The target was a Streptomycetaceae protein annotated as containing a QsdR TetR regulatory C-terminal domain. Its site was largely helical, with a nonpolar patch bordered by basic and acidic side chains.

Target sequence: MARKDGVGDAMNTLARHLSRGEPERRSTPHDLLRLSRRRFLDGVPLDMGGLAEELGVGRATVYRWAGNKEQLLGEVIWSLTEPSIQLARDEAQGKGVPYLVDFFQRFLKVVDGFTPLRTLLTADPEGALRILTSRHSGVQSRVVAAVRDLLREQVDAGELDPPVDLDTLAYTTVRICESFLYSDTITGTEREVGQAVEILRLLFTASSTAGGRADRDR

Starting design, a 67-residue minibinder: DDDDEEEEAWKKAYKKLKKYLGGDKALLSRLLFLAQQNDYDATDFMVFAQYYAQANGYDFDDDDDDD

All structures and binding outcomes were computed predictions, not measurements. Mutations were made only in the binder, and each variant was built on and compared with the baseline, the best design so far.

## Variant 1

R30->N, V47->L and F48->L were introduced together. In helix 2, R30 had touched target L87 and D90 and paired with E91. In helix 3, V47 had touched target L41, and F48 target L80, P83 and L87. Against the baseline, the variant likely lost heavily on binding. No reliable pose emerged, so the mutations could not be judged separately.

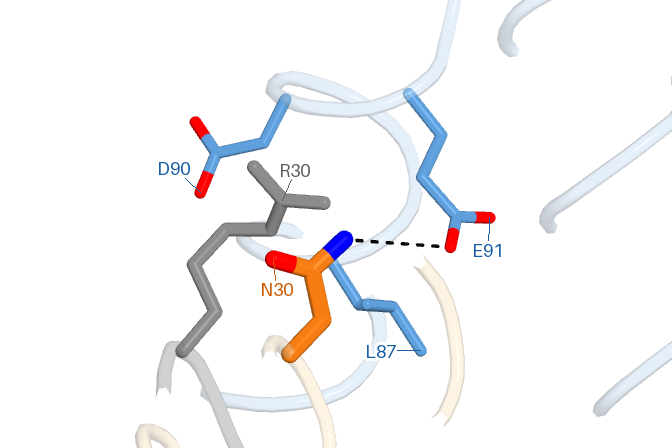
R30->N near target L87, D90 and E91, with the old side chain gray, the new one orange and target residues blue. Dashes in these pictures mark polar contacts in a single prediction; the discussion ignores those that don't recur across predictions.

## Variant 2

D39->L and D44->Q removed two acids. Loop residue D39 had formed a salt bridge with target R34, and D44 in helix 3 with target R37 and R38. The predicted verdict was severe impairment. The pose was uncertain, but losing the charges that complemented this arginine cluster was a plausible cause.

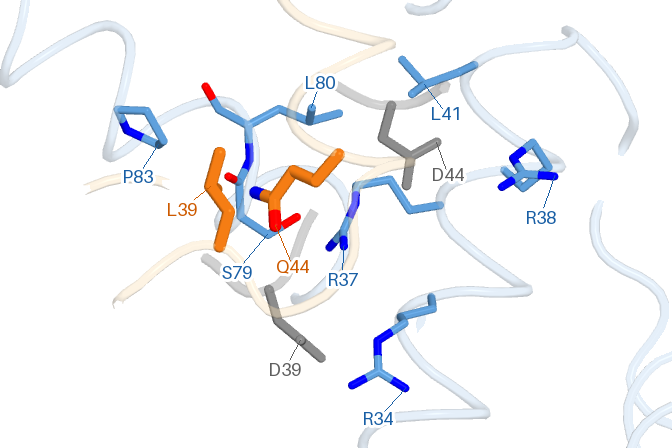
D39->L and D44->Q, overlaid on the earlier pose, near target R34, R37 and R38.

## Variant 3

L34->Y and N38->Q lengthened two helix 2 side chains. L34 had rested against target P83, Q86 and L87, and N38 against P83. The binder was predicted to hold on more tightly, and this became the baseline. Y34 kept those contacts and hydrogen-bonded to target D90, while Q38 reached target S79 and hydrogen-bonded to E82. Both plausibly helped by extending donors to the site's acidic rim.

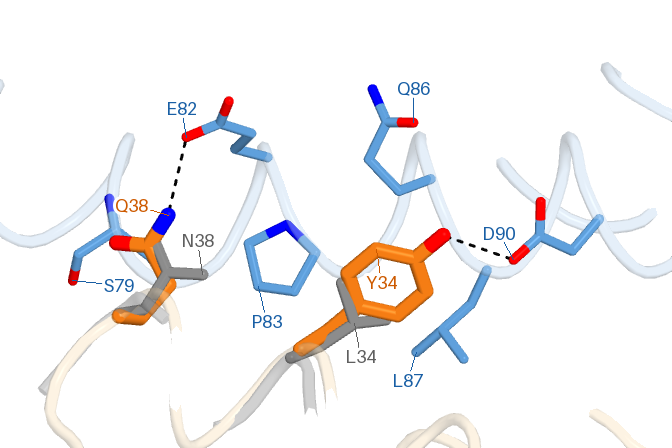
L34->Y and N38->Q near target E82, P83, L87 and D90.

## Variant 4

R30->M, Y51->K and A55->V came next. R30 had paired with target E91. In helix 3, Y51 had covered target F114, T115 and P116, and A55 had met K109 and V110. The variant was predicted to be a much poorer binder. No dependable pose resulted, though trading an aromatic ring for a charge beside target F114 may have contributed.

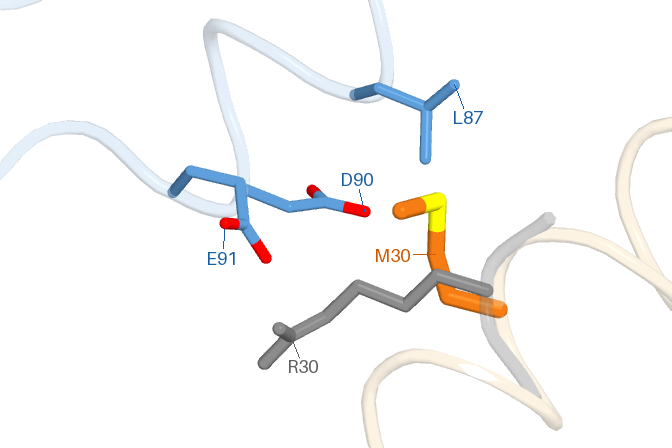
R30->M, overlaid on the earlier pose, near target L87, D90 and E91.

## Variant 5

R30->K and D44->Y altered the binder's partners for target E91 and for target R37 and R38, respectively. The pair likely lost to the baseline by a wide margin. K30 kept its salt bridge, whereas Y44 still touched target R37 and L41 but could not pair with either arginine. The missing acid was the more probable cause.

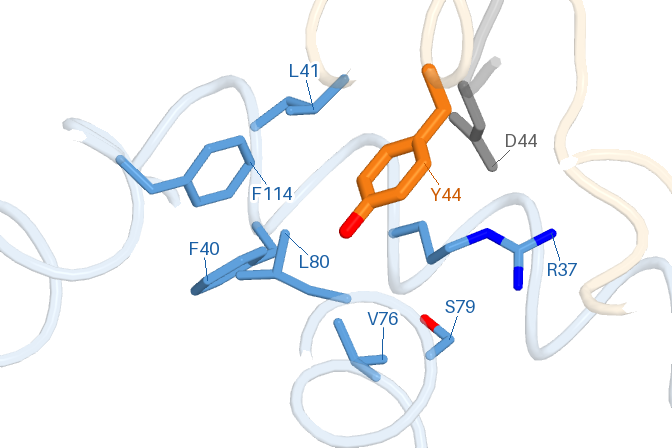
D44->Y near target R37, L41 and L80.

## Variant 6

D2->E and E5->Y changed helix 1 residues with no lasting target contact, and L31->V shortened a helix 2 residue lying against target L87. The computed result was impaired binding. V31 still touched L87 and the other two remained uninvolved, so the contacts offered no clear explanation.

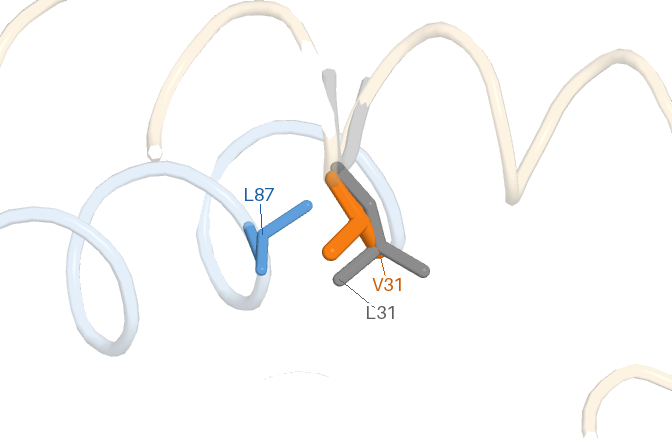
L31->V beside target L87.

## Variant 7

L27->A trimmed a helix 2 residue that had grazed target E91, and Y34->F removed the hydroxyl bonded to target D90. The binder was predicted to hold on far more loosely. Its pose could not be established. Phenylalanine could not have made that hydrogen bond, but the truncation at position 27 may also have mattered.

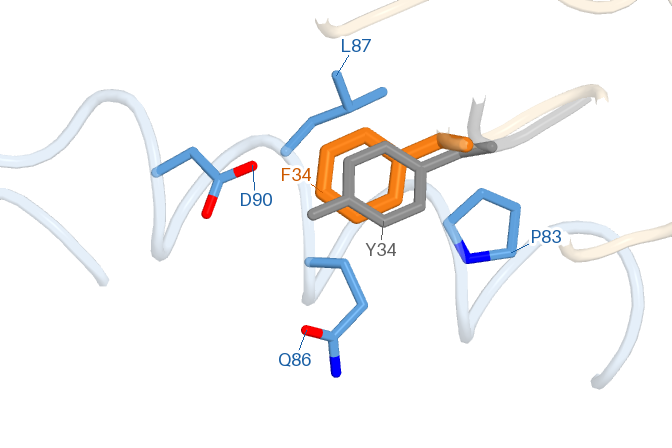
Y34->F, overlaid on the earlier pose, near target P83, Q86, L87 and D90.

## Variant 8

R30->D, Y40->F and Y52->R were combined. R30 had paired with target E91, loop residue Y40 had touched target R37 and L80 and bonded to the S79 backbone, and Y52 in helix 3 had met target L87 and V110. Modelling indicated a much poorer binder. R52 gained a salt bridge to E91, but F40 lost the hydrogen bond and D30 sat near target D90. Repulsion between those acids probably contributed.

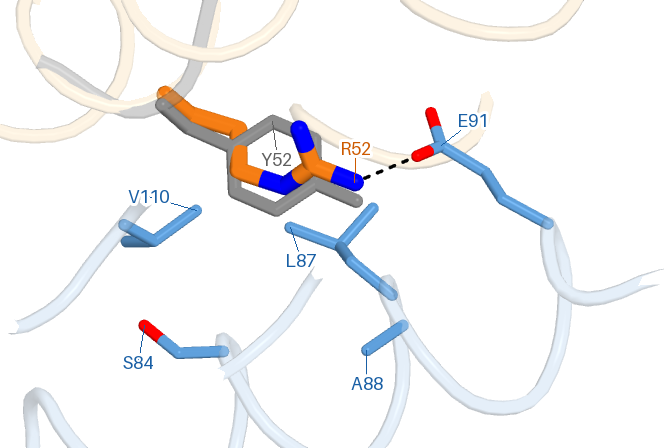
Y52->R near target L87, E91 and V110.

## Variant 9

Q38->D, D39->E and N56->F replaced residues that had engaged target E82, R34 and R106, respectively. The variant likely lost badly on binding. D38 placed a negative charge near E82, E39 gave up the R34 salt bridge while reaching target H30, and F56 lay against R106. The two electrostatic changes plausibly outweighed the added contacts.

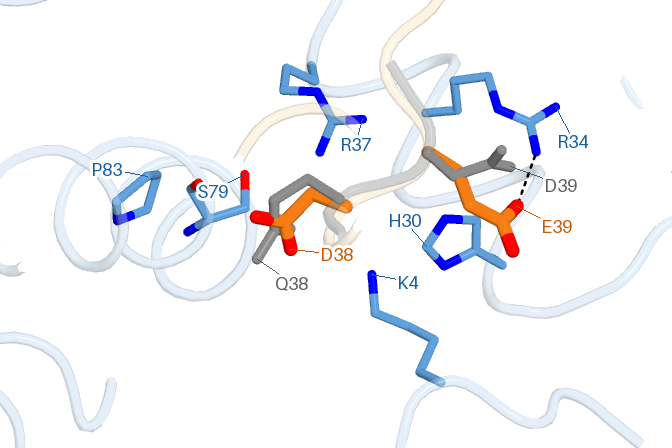
Q38->D and D39->E near target H30, R34 and R37, with the old binder overlaid on the new pose.

## Variant 10

Q38->R and A55->R put arginines where the binder had met target S79, E82 and P83, and target K109 and V110, respectively. The predicted effect was strong impairment. No trustworthy pose was found, although a bulky cation at position 55 could have been crowded or repelled by target K109.

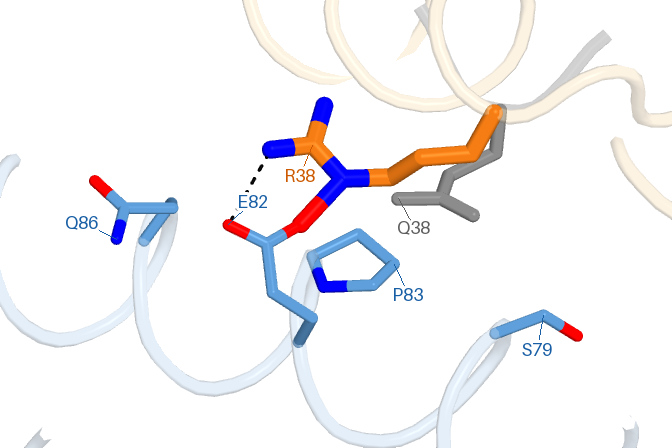
Q38->R near target S79, E82, P83 and Q86.

## Variant 11

L31->F and F48->I changed two residues that shared target L87, with F48 also covering L80 and P83. The modelled grip was far looser than the baseline's. F31 still met L87, but I48 touched target L41 and L80 and no longer P83 or L87. The smaller, branched side chain probably covered this patch less well.

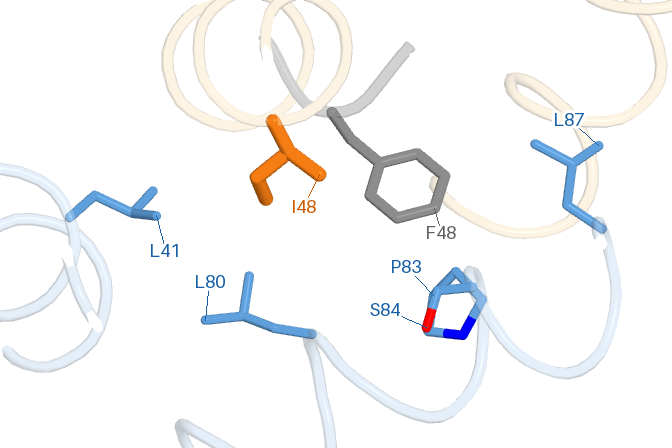
F48->I near target L41, L80, P83 and L87.

## Variant 12

L31->V, T43->I and Y51->S altered residues facing target L87, R38 and the F114–P116 stretch, respectively. The variant was predicted to be a poorer binder. V31 and I43 kept their partners, while S51 retained only F114. The lost coverage may have hurt, although L31->V had also appeared in unfavorable variant 6.

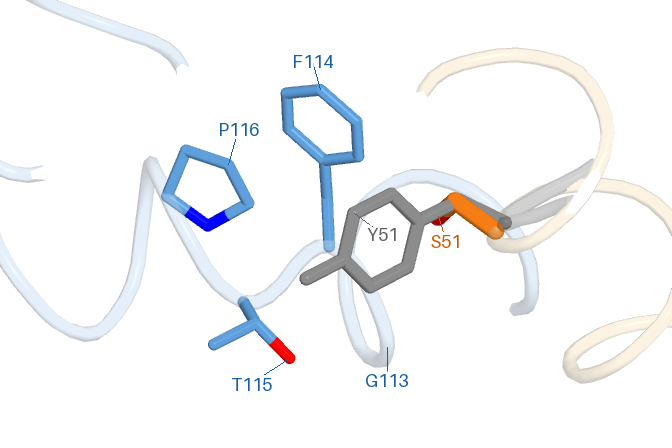
Y51->S near target F114, T115 and P116.

## Variant 13

D41->E, F48->M and A55->D were made together. Loop residue D41 had paired with target R38, F48 had covered target L80, P83 and L87, and A55 had touched target K109 and V110. The variant likely fell far behind on binding. E41 added a salt bridge to target R34, and D55 paired with R106 and K109 but left V110. M48 shifted toward target L41 and F114, abandoning P83 and L87. The extra ion pairs apparently did not compensate for disturbed nonpolar packing.

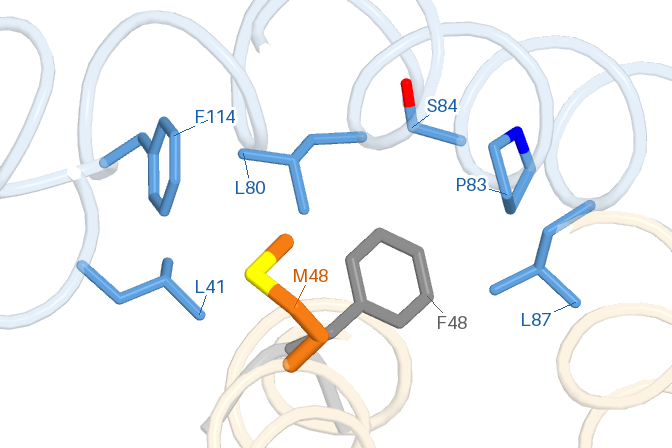
F48->M near target L41, L80, P83, L87 and F114.

## Variant 14

D3->E changed a helix 1 residue without stable target contacts. Y40->M replaced the ring that had met target R37, S79 and L80, and N56->M replaced a helix 3 residue hydrogen-bonded to target R106. The predicted verdict was improvement, and this became the baseline. E3 remained uninvolved, M40 only brushed the target, and M56 lay against R106. Binder Q38 and Y52 gained hydrogen bonds involving backbone atoms, with target R37 and A88 respectively. The binder may have seated better, but similar bonds had arisen in losing variants, leaving the cause unclear.

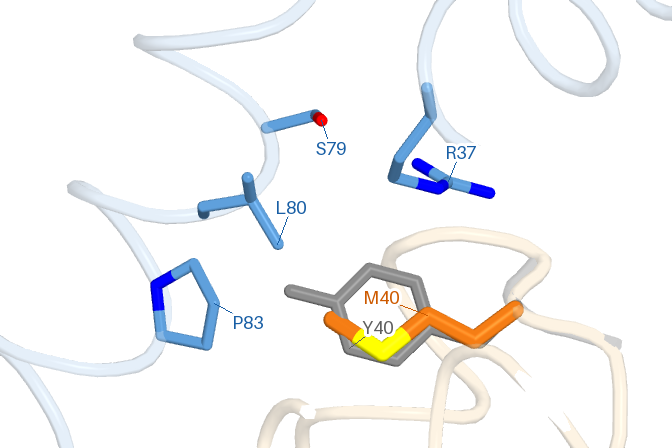
Y40->M near target R37, S79, L80 and P83.

## Variant 15

R30->K and L31->M changed neighbors that had engaged target D90 and E91, and target L87, respectively. The binder was predicted to hold on about as tightly as the baseline, which was retained. K30 touched D90 without the E91 salt bridge, M31 still met L87, and binder L27 now contacted E91. That salt bridge therefore seemed dispensable here.

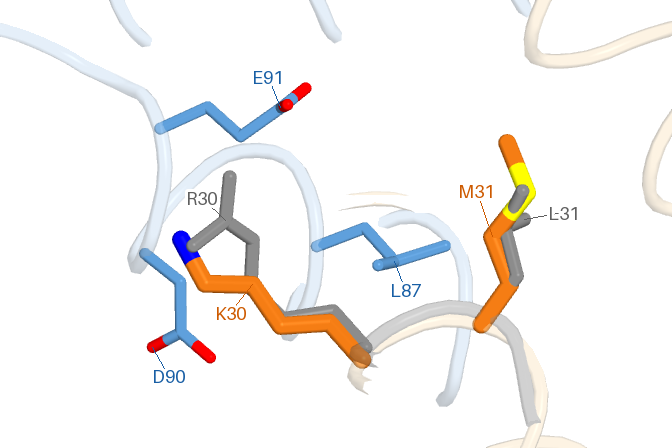
R30->K and L31->M near target L87, D90 and E91.

## The best design

Variant 14 was best overall, carrying D3->E, L34->Y, N38->Q, Y40->M and N56->M. It had a confidently modelled interface and was predicted to bind far better than the starting design.

Final sequence: DDEDEEEEAWKKAYKKLKKYLGGDKALLSRLLFYAQQQDMDATDFMVFAQYYAQAMGYDFDDDDDDD

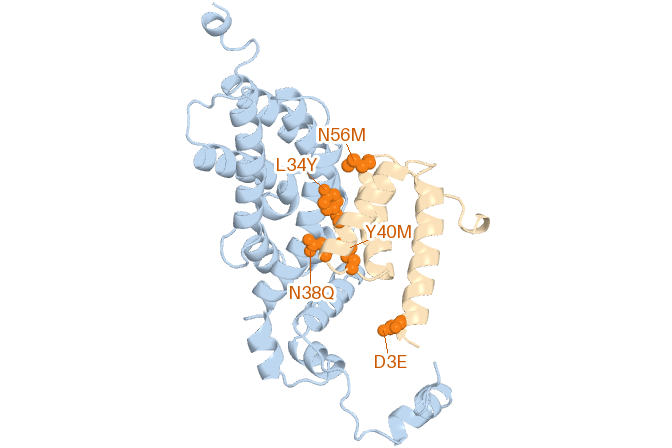
The final complex, with the target pale blue, the binder pale orange and side chains differing from the start as orange spheres.

## What the predictions favored

Because mutations came in groups, these preferences were inferences. The predictions favored a nonpolar center, with binder F48 spanning target L80, P83 and L87, flanked by V47 against L41 and leucine or methionine at position 31 against L87. Binder Y51 covered target F114–P116, Y52 met L87 and V110, a small A55 fitted beside V110, and M56 lay along R106.

At the edges, they favored aspartates at binder positions 39 and 44 facing target R34, R37 and R38. The acidic rim suited the donors Y34 and Q38, reaching target D90 and E82, and arginine or lysine at position 30. Position 40 did not need an aromatic ring.

The changes to avoid were acids at binder positions 30 or 38, loss of the aspartates at 39 or 44, replacement of the rings at 48 or 51, and larger or charged residues at 55, even when these added salt bridges.